The binder covers a patch of an archaeal thioredoxin where a strand, two loops and parts of the neighboring helices meet. Methionines and other nonpolar side chains share this surface with polar groups and exposed backbone. The binder is an antibody Fv, made of heavy and light variable domains.

Target sequence: MEELMRKIPGEEKTGWPNEPIPITDETFQETVQRYPLVVIDCWAPWCAPCLMIAPIIEEMAKDYTGKIVFGKLNTDEAQGIAMKYGIMSIPTLLIFKNGKLVDQSIGAMPRQMLEPKIMKYL

Starting design: VH: EVQLVQSGAEVKKPGSSVKVSCKASGGTLSKRTISWVRQAPGQGLEWMGGINLILGTANYAQKFQGRVTITADESTSTAYMELSSLRSEDTAVYYCARASGLSNGADIWGQGTLVTVSS VL: NFMLTQPHSVSESPGKTVTISCTRSSGDIGFNQVYWYQQRPGSAPTTVIYRDDERPSGVPDRFSGSIDSSSNSASLTISGLKTEDEADYYCQSFDGSLNSWVFGGGTKLTVL

Backbone model:
């Protein structure tokens, strides 16, 4: 695992997504362990505030390519992870640093309020 | 069915401390947030703080910062609130309330603990 | 941070409908979900609405919650009022920047 995190000089973005990636119960653990900073957007199709922040997550995934990986976890489909982390309020962002949950952001907010909550872990 | 059972009423002198317990009966506090809310006689509900048992972090209302400590013992399914440097204005009923992990409001409430601060 | 403002009291006759407002002072009411609590005299609060408009098991369907973005407010509506509905009602929301609960000041409902 640790060897997968070591970068070759000059190849800063090799294999890093530039858009939010779908997260399932099966892919969750590998994703949060693979990258040093992963932000999981917990959402559902019926959640209007979740849809309000989706463009912000897409913008940030693009802007922070090579620094932050963003995932999208549909809580209706990934109920194992939703149960494990007690997710009863959406939207919720789970912030993982080096494979460990270090923070969360609950509710919708404008990007200028949301972005600093994530950036402090870079 | 989960219930929150709080410790009994207390009478305290000014300047002392009180520690109120909140035990989950028929369930666990694991993956929950436990908040503490007080209500002075004839007044509304006032949030004091809470503990998020997924992150293991406590947050406190600014008014109580430095005087309140909220902890939990998951092995006994019990949360605690300790309020120090008591004043007569701290006379109130103290409630614990449970939320699911990242939920931002109560699903169940404790029965309340009356704390009376008098000389 | 923000405040939630409720009327101090409302009254209405049995069988009628009452609406209790909860207005957020700054930021969008839709940023976080609103909860409603009922407190009868001498008793602990109980949750009657969670996540804006959902009822816990055992709460009658004459209790409903709603959000109005244009007035930046939440509402608790109680139809078919019964004398047992006489209580104090509190709204509550969450301040995500401070990780703190914010309560409204409470509304005393009298059923005449």
């Amino acid at each position: 695992m640790e060897e997968l995190m070591r970068k070759i000089p000059g190849e800063e973005k090799t294999g890093w997504p530039n858009e939010p990636i779908p997260i399932t119960d099966e892919t969750f653990q590998e994703t949060v362990q693979r990258y040093p900073l992963v932000v999981i957007d917990c959402w559902a199709p019926w959640c209007a505030p979740c849809l309000m922040i989706a463009p912000i997550i897409e913008e940030m995934a693009k802007d922070y390519t090579g620094k932050i990986v963003f995932g999208k976890l549909n809580t209706d489909e990934a109920q194992g992870i939703a149960m494990k982390y007690g997710i009863m309020s959406i939207p919720t962002l789970l912030i993982f640093k080096n494979g460990k949950l270090v923070d969360q952001s609950i509710g919708a907010m404008p990007r200028q309020m949301l972005e600093p909550k994530i950036m402090k872990y870079l | 069915e989960v219930q929150l059972v709080q410790s009994g009423a207390e009478v305290k002198k000014p300047g002392s401390s009180v520690k109120v317990s909140c035990k989950a009966s028929g369930g666990t506090l694991s993956k929950r947030t436990i908040s503490w809310v007080r209500q002075a006689p004839g007044q509304g509900l006032e949030w004091m703080g809470g503990i998020n048992l997924i992150l293991g972090t406590a947050n406190y209302a600014q008014k109580f910062q430095g005087r309140v400590t909220i902890t939990a013992d998951e092995s006994t399914s019990t949360a605690y609130m300790e309020l120090s440097s008591l004043r007569s204005e701290d006379t109130a009923v103290y409630y614990c309330a449970r939320a699911s992990g990242l939920s931002n409001g109560a699903d169940i409430w404790g029965q309340g603990t009356l704390v009376t601060v008098s000389s | 941070n923000f405040m939630l403002t409720q009327p101090h009291s409302v009254s209405e006759s049995p069988g009628k409908t009452v609406t209790i407002s909860c207005t957020r002072s700054s930021g969008d009411i839709g940023f976080n979900q609103v909860y409603w609590y009922q407190q009868r005299p001498g008793s602990a609060p109980t949750t009657v609405i969670y996540r804006d408009d959902e009822r816990p098991s055992g709460v009658p369907d004459r209790f409903s919650g709603s959000i109005d973005s244009s007035s930046n407010s939440a509402s608790l509506t109680i139809s078919g009022l019964k004398t047992e509905d006489e209580a104090d009602y509190y709204c509550q929301s969450f301040d995500g920047s401070l990780n703190s609960w914010v309560f409204g000041g409470g509304t005393k409902l009298t059923v005449l």

All structures and binding outcomes here come from computed models, not from measurement. Binder residues carry H: or L: for the heavy or light chain, and residues without a prefix belong to the target. Numbering runs sequentially along each chain rather than following an antibody scheme.

What does H:N52Y do in CDR-H2, where H:Asn52 only grazes Gln104? The mutant ranks lower than the starting design. Its pose cannot be modelled with confidence, so the cause is uncertain, but a tyrosine ring may be too large for the space beside the target's strand.

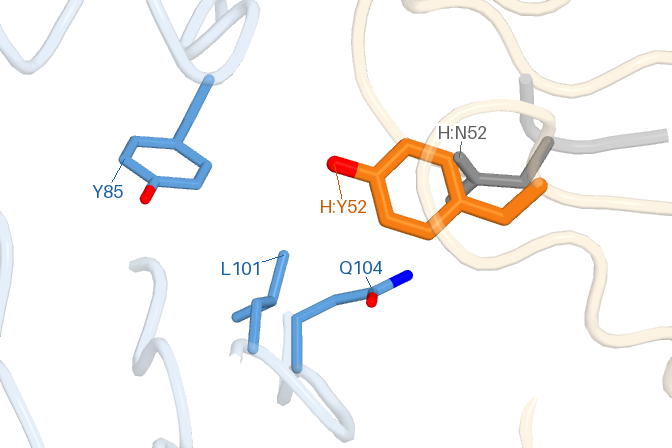
H:N52Y is shown near Tyr85, Leu101 and Gln104, with the old side chain gray, the new one orange and target residues blue. Throughout, dashed lines are the polar contacts of just the one model drawn; the text goes by what most predictions agree on, which may be fewer bonds.

In CDR-L3, L:Phe94 rests against Ile106. Does adding a hydroxyl through L:F94Y matter? Predicted binding is about the same, and phenylalanine stays. Tyrosine still lies against Ile106, which suggests that the ring common to both residues makes the contact and the hydroxyl adds little.

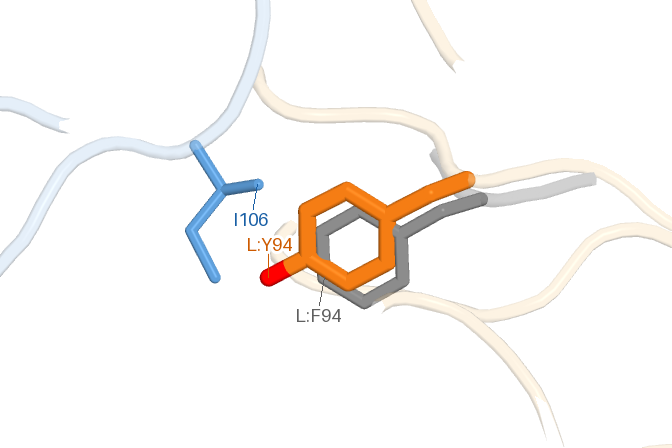
L:F94Y is shown beside Ile106.

L:Phe31 in CDR-L1 covers Ala108, Met109 and Pro110, and its backbone hydrogen-bonds to that of Ala108. How does L:F31V fare? It is a poorer predicted binder, with no reliable pose. Valine is also nonpolar, but it is probably too short to span the surface that the ring covers.

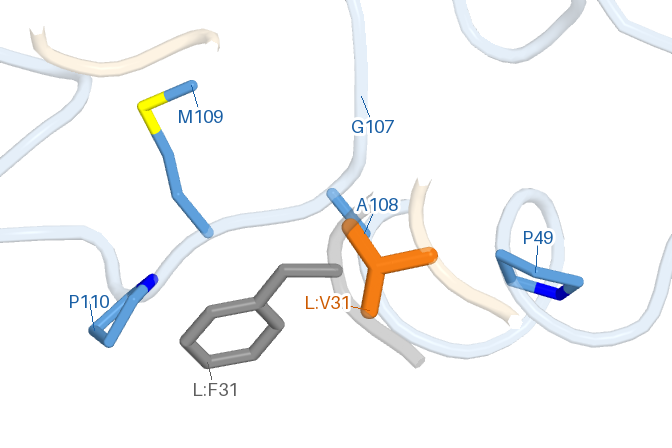
L:F31V is shown with Pro49 and the loop from Gly107 to Pro110.

What follows from L:R51Y in CDR-L2, where L:Arg51 donates a hydrogen bond to the backbone of Met88? The mutant ranks about level with the start, and arginine is retained. The pose is too uncertain to tell whether tyrosine replaces that bond or the bond simply matters little.

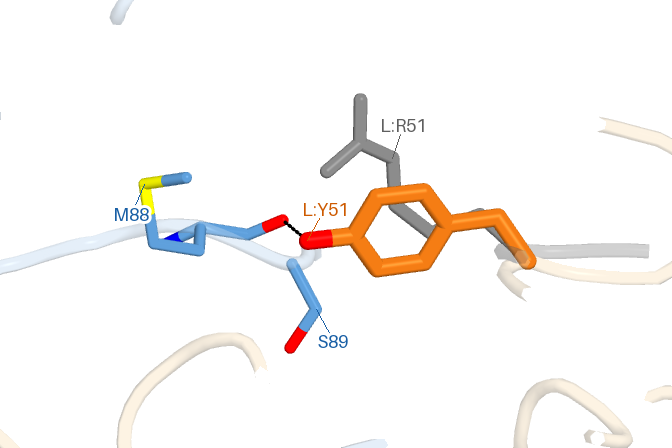
L:R51Y is shown next to Met88 and Ser89.

What happens when H:L55T and L:G96W are made together? H:Leu55 in CDR-H2 lies along the strand from Leu101 to Gln104, while the backbone of L:Gly96 in CDR-L3 hydrogen-bonds to Lys117. The pair ranks lower and gives no dependable pose. Threonine may cover less of the strand, or tryptophan may crowd its loop, but the two effects cannot be separated.

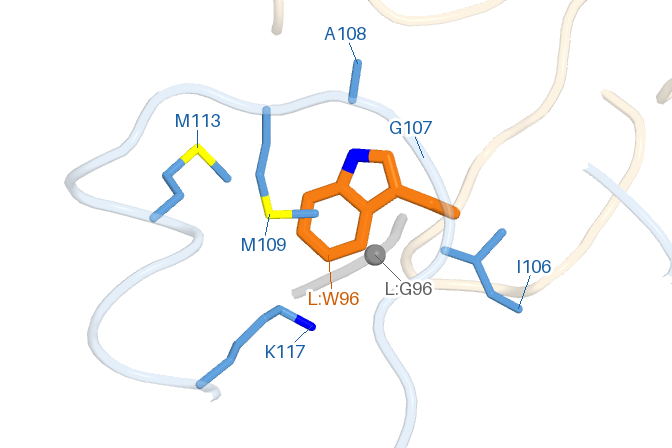
L:G96W is shown with Ile106 through Met109, Met113 and Lys117.

L:Gln33 in CDR-L1 forms a hydrogen bond with Ser89. How does the nonpolar replacement L:Q33I compare? This mutant is a poorer predicted binder, so the start remains the best design so far. Its contacts are unresolved, though isoleucine's side chain cannot form that bond, and its branching near the backbone may fit badly.

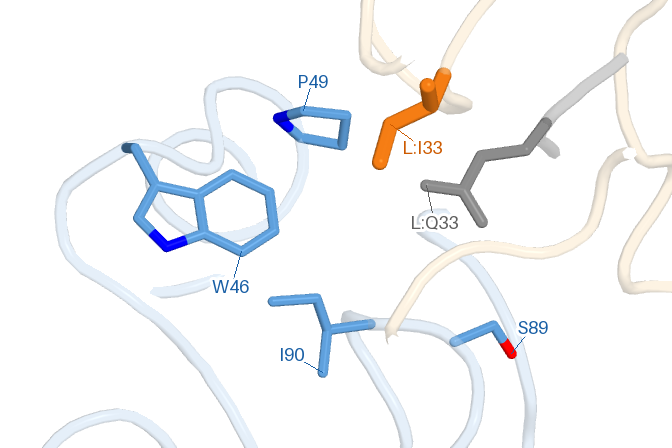
L:Q33I is shown among Trp46, Pro49, Ser89 and Ile90.

What about H:K31R together with L:Q33E? H:Lys31 in CDR-H1 brushes Met83 and Lys84, and L:Gln33 has its bond to Ser89. The mutant ranks higher, and both mutations are carried forward. Arginine lightly touches Gly86 as well as Met83 and Lys84, while glutamate makes only faint contact with Ser89. These contacts do not explain the gain, and neither mutation can be credited alone.

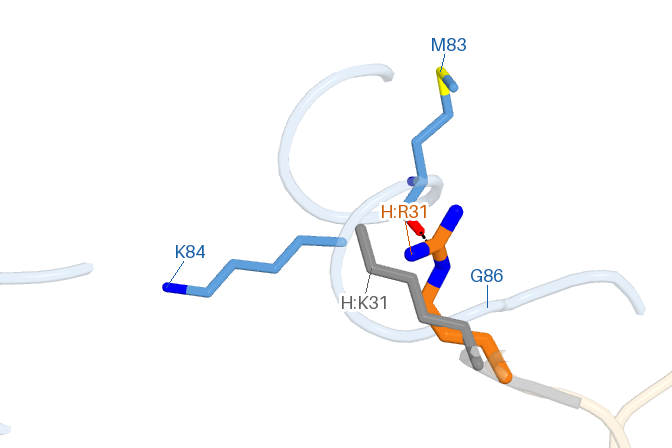
H:K31R is shown beside Met83, Lys84 and Gly86.

In this new background, H:Gly101 in CDR-H3 just reaches Met88, and L:Glu33 just reaches Ser89. What comes of pairing H:G101P with L:E33D? The mutant ranks far lower and cannot be placed confidently on the target. Proline may block a backbone shape that glycine allows, and aspartate may hold its charge in a less suitable spot. Either or both could be responsible.

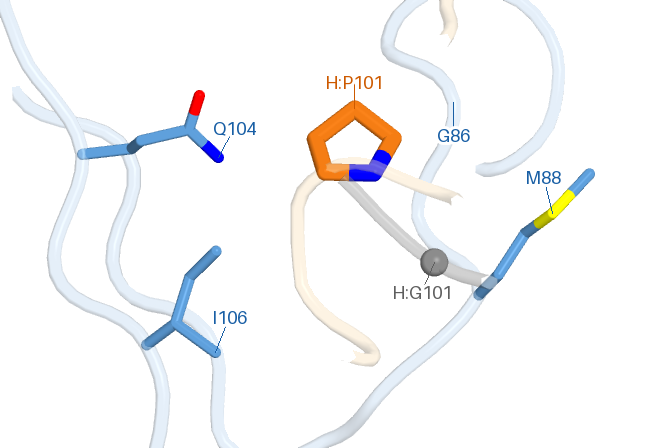
H:G101P is laid onto the earlier design's pose, near Gly86, Met88, Gln104 and Ile106.

In the best design so far, L:Phe31 contacts Met52 as well as Ala108, Met109 and Pro110. What does enlarging the ring with L:F31W do? It makes a far better predicted binder, and the mutation is kept. Tryptophan meets the same residues and preserves the backbone bond to Ala108, while L:Asn99 gains a hydrogen bond to Lys117. The broader ring probably covers the methionine and proline surface more fully, and it may also help seat the neighboring loop.

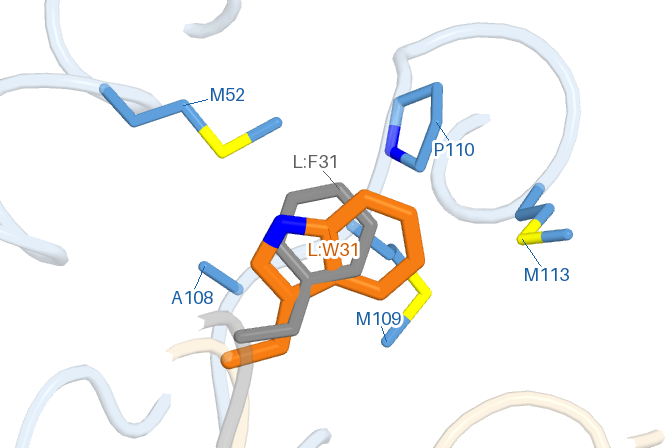
L:F31W is shown with Met52, Ala108, Met109, Pro110 and Met113.

L:Glu33 now sits against Ser89, and L:Phe94 still meets Ile106. How do L:E33L and L:F94G perform together? They rank lower than the best design so far. Leucine maintains contact with Ser89, whereas glycine has no lasting contact with the target. Losing the ring over Ile106 is a plausible cause, although removing the charge of L:Glu33 may also contribute.

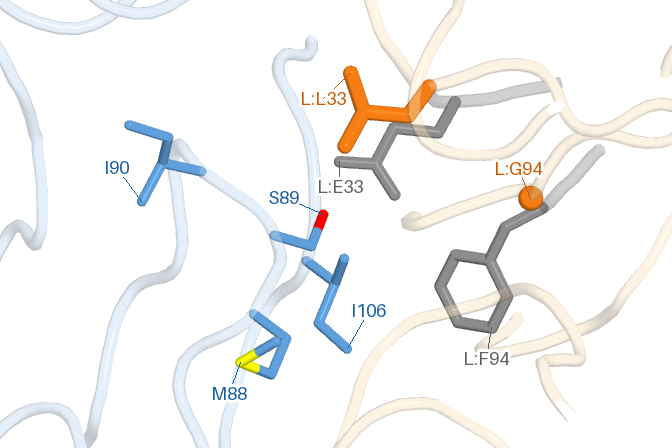
L:E33L and L:F94G are shown with Met88, Ser89, Ile90 and Ile106.

What is the effect of L:W31V, given that L:Trp31 spans Met52 and the stretch from Ala108 to Pro110? The result is a far poorer predicted binder with no trustworthy pose. Valine costs more against tryptophan than it does against phenylalanine, consistent with a patch that rewards broad aromatic coverage.

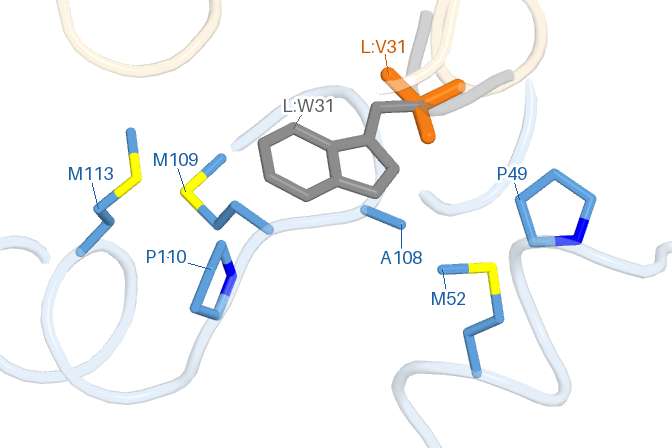
L:W31V is shown near Pro49, Met52, Ala108 through Pro110, and Met113.

H:Arg31 only skims Met83 and Lys84. Does removing its side chain with H:R31G make a difference? The ranking hardly moves, and arginine stays. Glycine makes no persistent contact, and a hydrogen bond between H:Asn52 and Gln104 also disappears. Arginine therefore seems to contribute little here, which hints, without proving it, that L:Q33E matters more in their earlier pairing.

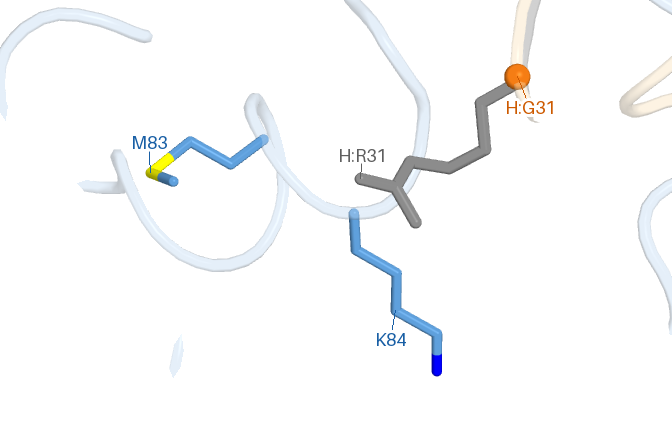
H:R31G is shown next to Met83 and Lys84.

Where does H:S100A combined with L:W31F land? H:Ser100 in CDR-H3 grazes Met88, while L:Trp31 covers Met52, Ala108, Met109 and Pro110. This mutant ranks lower. Alanine grazes Met88 much as serine does. Phenylalanine keeps Met52 and Ala108, including the backbone bond, but loses Met109 and Pro110. The smaller ring is the likelier cause, given the result of L:F31W alone, though H:S100A is not tested separately.

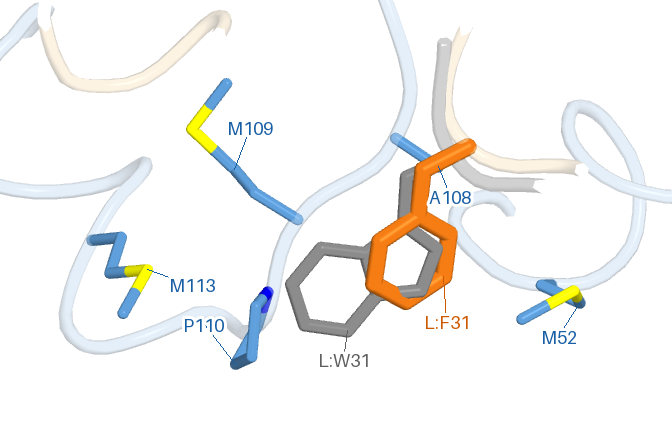
L:W31F is shown with Met52, Ala108, Met109, Pro110 and Met113.

H:Leu55 runs alongside Leu101, Val102, Asp103 and Gln104. How does that strand receive H:L55H? The mutant is a poorer predicted binder. Histidine contacts only Val102, and neighboring H:Ile54 shifts from Tyr85 to Leu101. A flat, polar ring appears to match the strand less well than leucine, in line with the earlier mutant that includes threonine here.

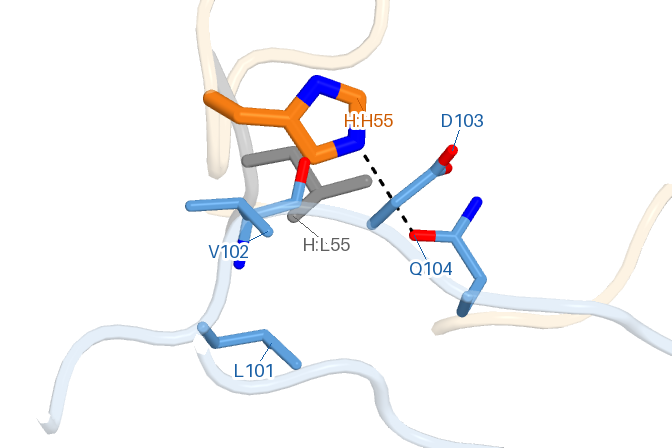
H:L55H is shown along the strand from Leu101 to Gln104.

With L:Glu33 resting on Ser89, what does an aromatic ring bring in L:E33Y? The mutant ranks far lower, and its pose is uncertain. Tyrosine may be too bulky for this spot, and it also removes the negative charge. A large ring at L:31 is evidently no guide to what suits L:33 in the same loop.

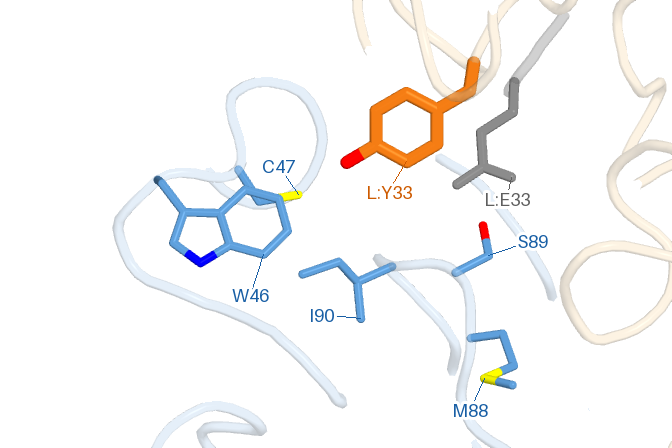
L:E33Y is shown among Trp46, Cys47, Met88, Ser89 and Ile90.

In the best design so far, H:Leu102 in CDR-H3 makes only glancing contact with Tyr85, Gly86, Gln104 and Ile106. What happens with the smaller, polar side chain of H:L102S? The mutant is a better predicted binder, and the mutation is kept. Serine forms a hydrogen bond with Gln104. A well-placed polar contact is probably worth more here than a loosely seated nonpolar side chain.

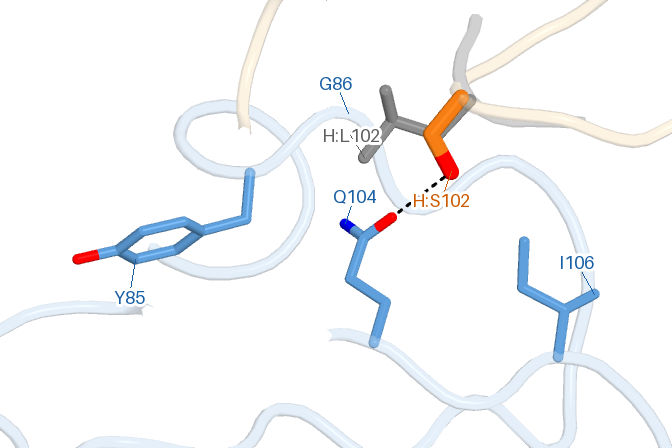
H:L102S is shown with Tyr85, Gly86, Gln104 and Ile106.

This mutant is the best design overall. It carries H:K31R, H:L102S, L:F31W and L:Q33E, ranks far higher than the start, and has a confidently predicted interface.

Final design: VH: EVQLVQSGAEVKKPGSSVKVSCKASGGTLSRRTISWVRQAPGQGLEWMGGINLILGTANYAQKFQGRVTITADESTSTAYMELSSLRSEDTAVYYCARASGSSNGADIWGQGTLVTVSS VL: NFMLTQPHSVSESPGKTVTISCTRSSGDIGWNEVYWYQQRPGSAPTTVIYRDDERPSGVPDRFSGSIDSSSNSASLTISGLKTEDEADYYCQSFDGSLNSWVFGGGTKLTVL

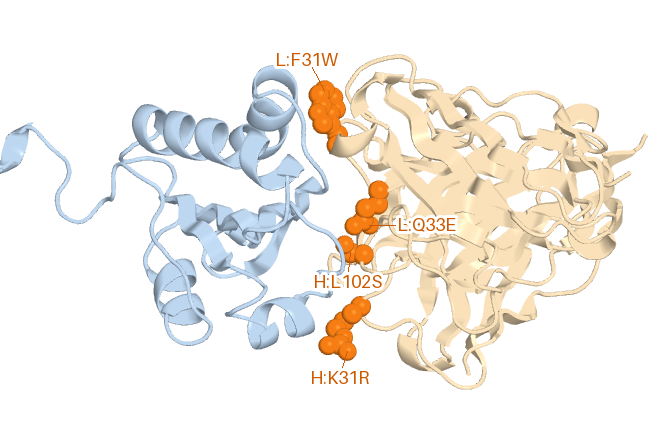
The whole final complex is shown with the target pale blue, the binder pale orange and the side chains that differ from the start as orange spheres.

Against this target, the predictions most clearly favor a large aromatic side chain at L:31, covering Met52 and Ala108 through Pro110 while its backbone bonds to Ala108. Tryptophan ranks above phenylalanine, and both rank above valine. They also favor leucine at H:55 along the strand, beside H:Ile54 on Tyr85, and probably a ring at L:94 over Ile106, where phenylalanine and tyrosine do about equally well.

Around these nonpolar contacts, the predictions favor polar residues: serine at H:102 to bond with Gln104 and, less certainly, glutamate at L:33 beside Ser89. The final model also has hydrogen bonds from H:Asn52 to Gln104, from H:Asn104 to Ser89, and from L:Asn99 and the L:Gly96 backbone to Lys117. H:Arg31 and L:Arg51 bond to the backbones of Met83 and Met88 respectively, yet each tolerates the replacement tried in an earlier design.

The predictions disfavor valine at L:31, isoleucine or tyrosine at L:33, tyrosine at H:52 and histidine at H:55. Replacing the glycines at H:101 or L:96, or stripping the ring from L:94, also looks risky, though that evidence comes only from paired mutations.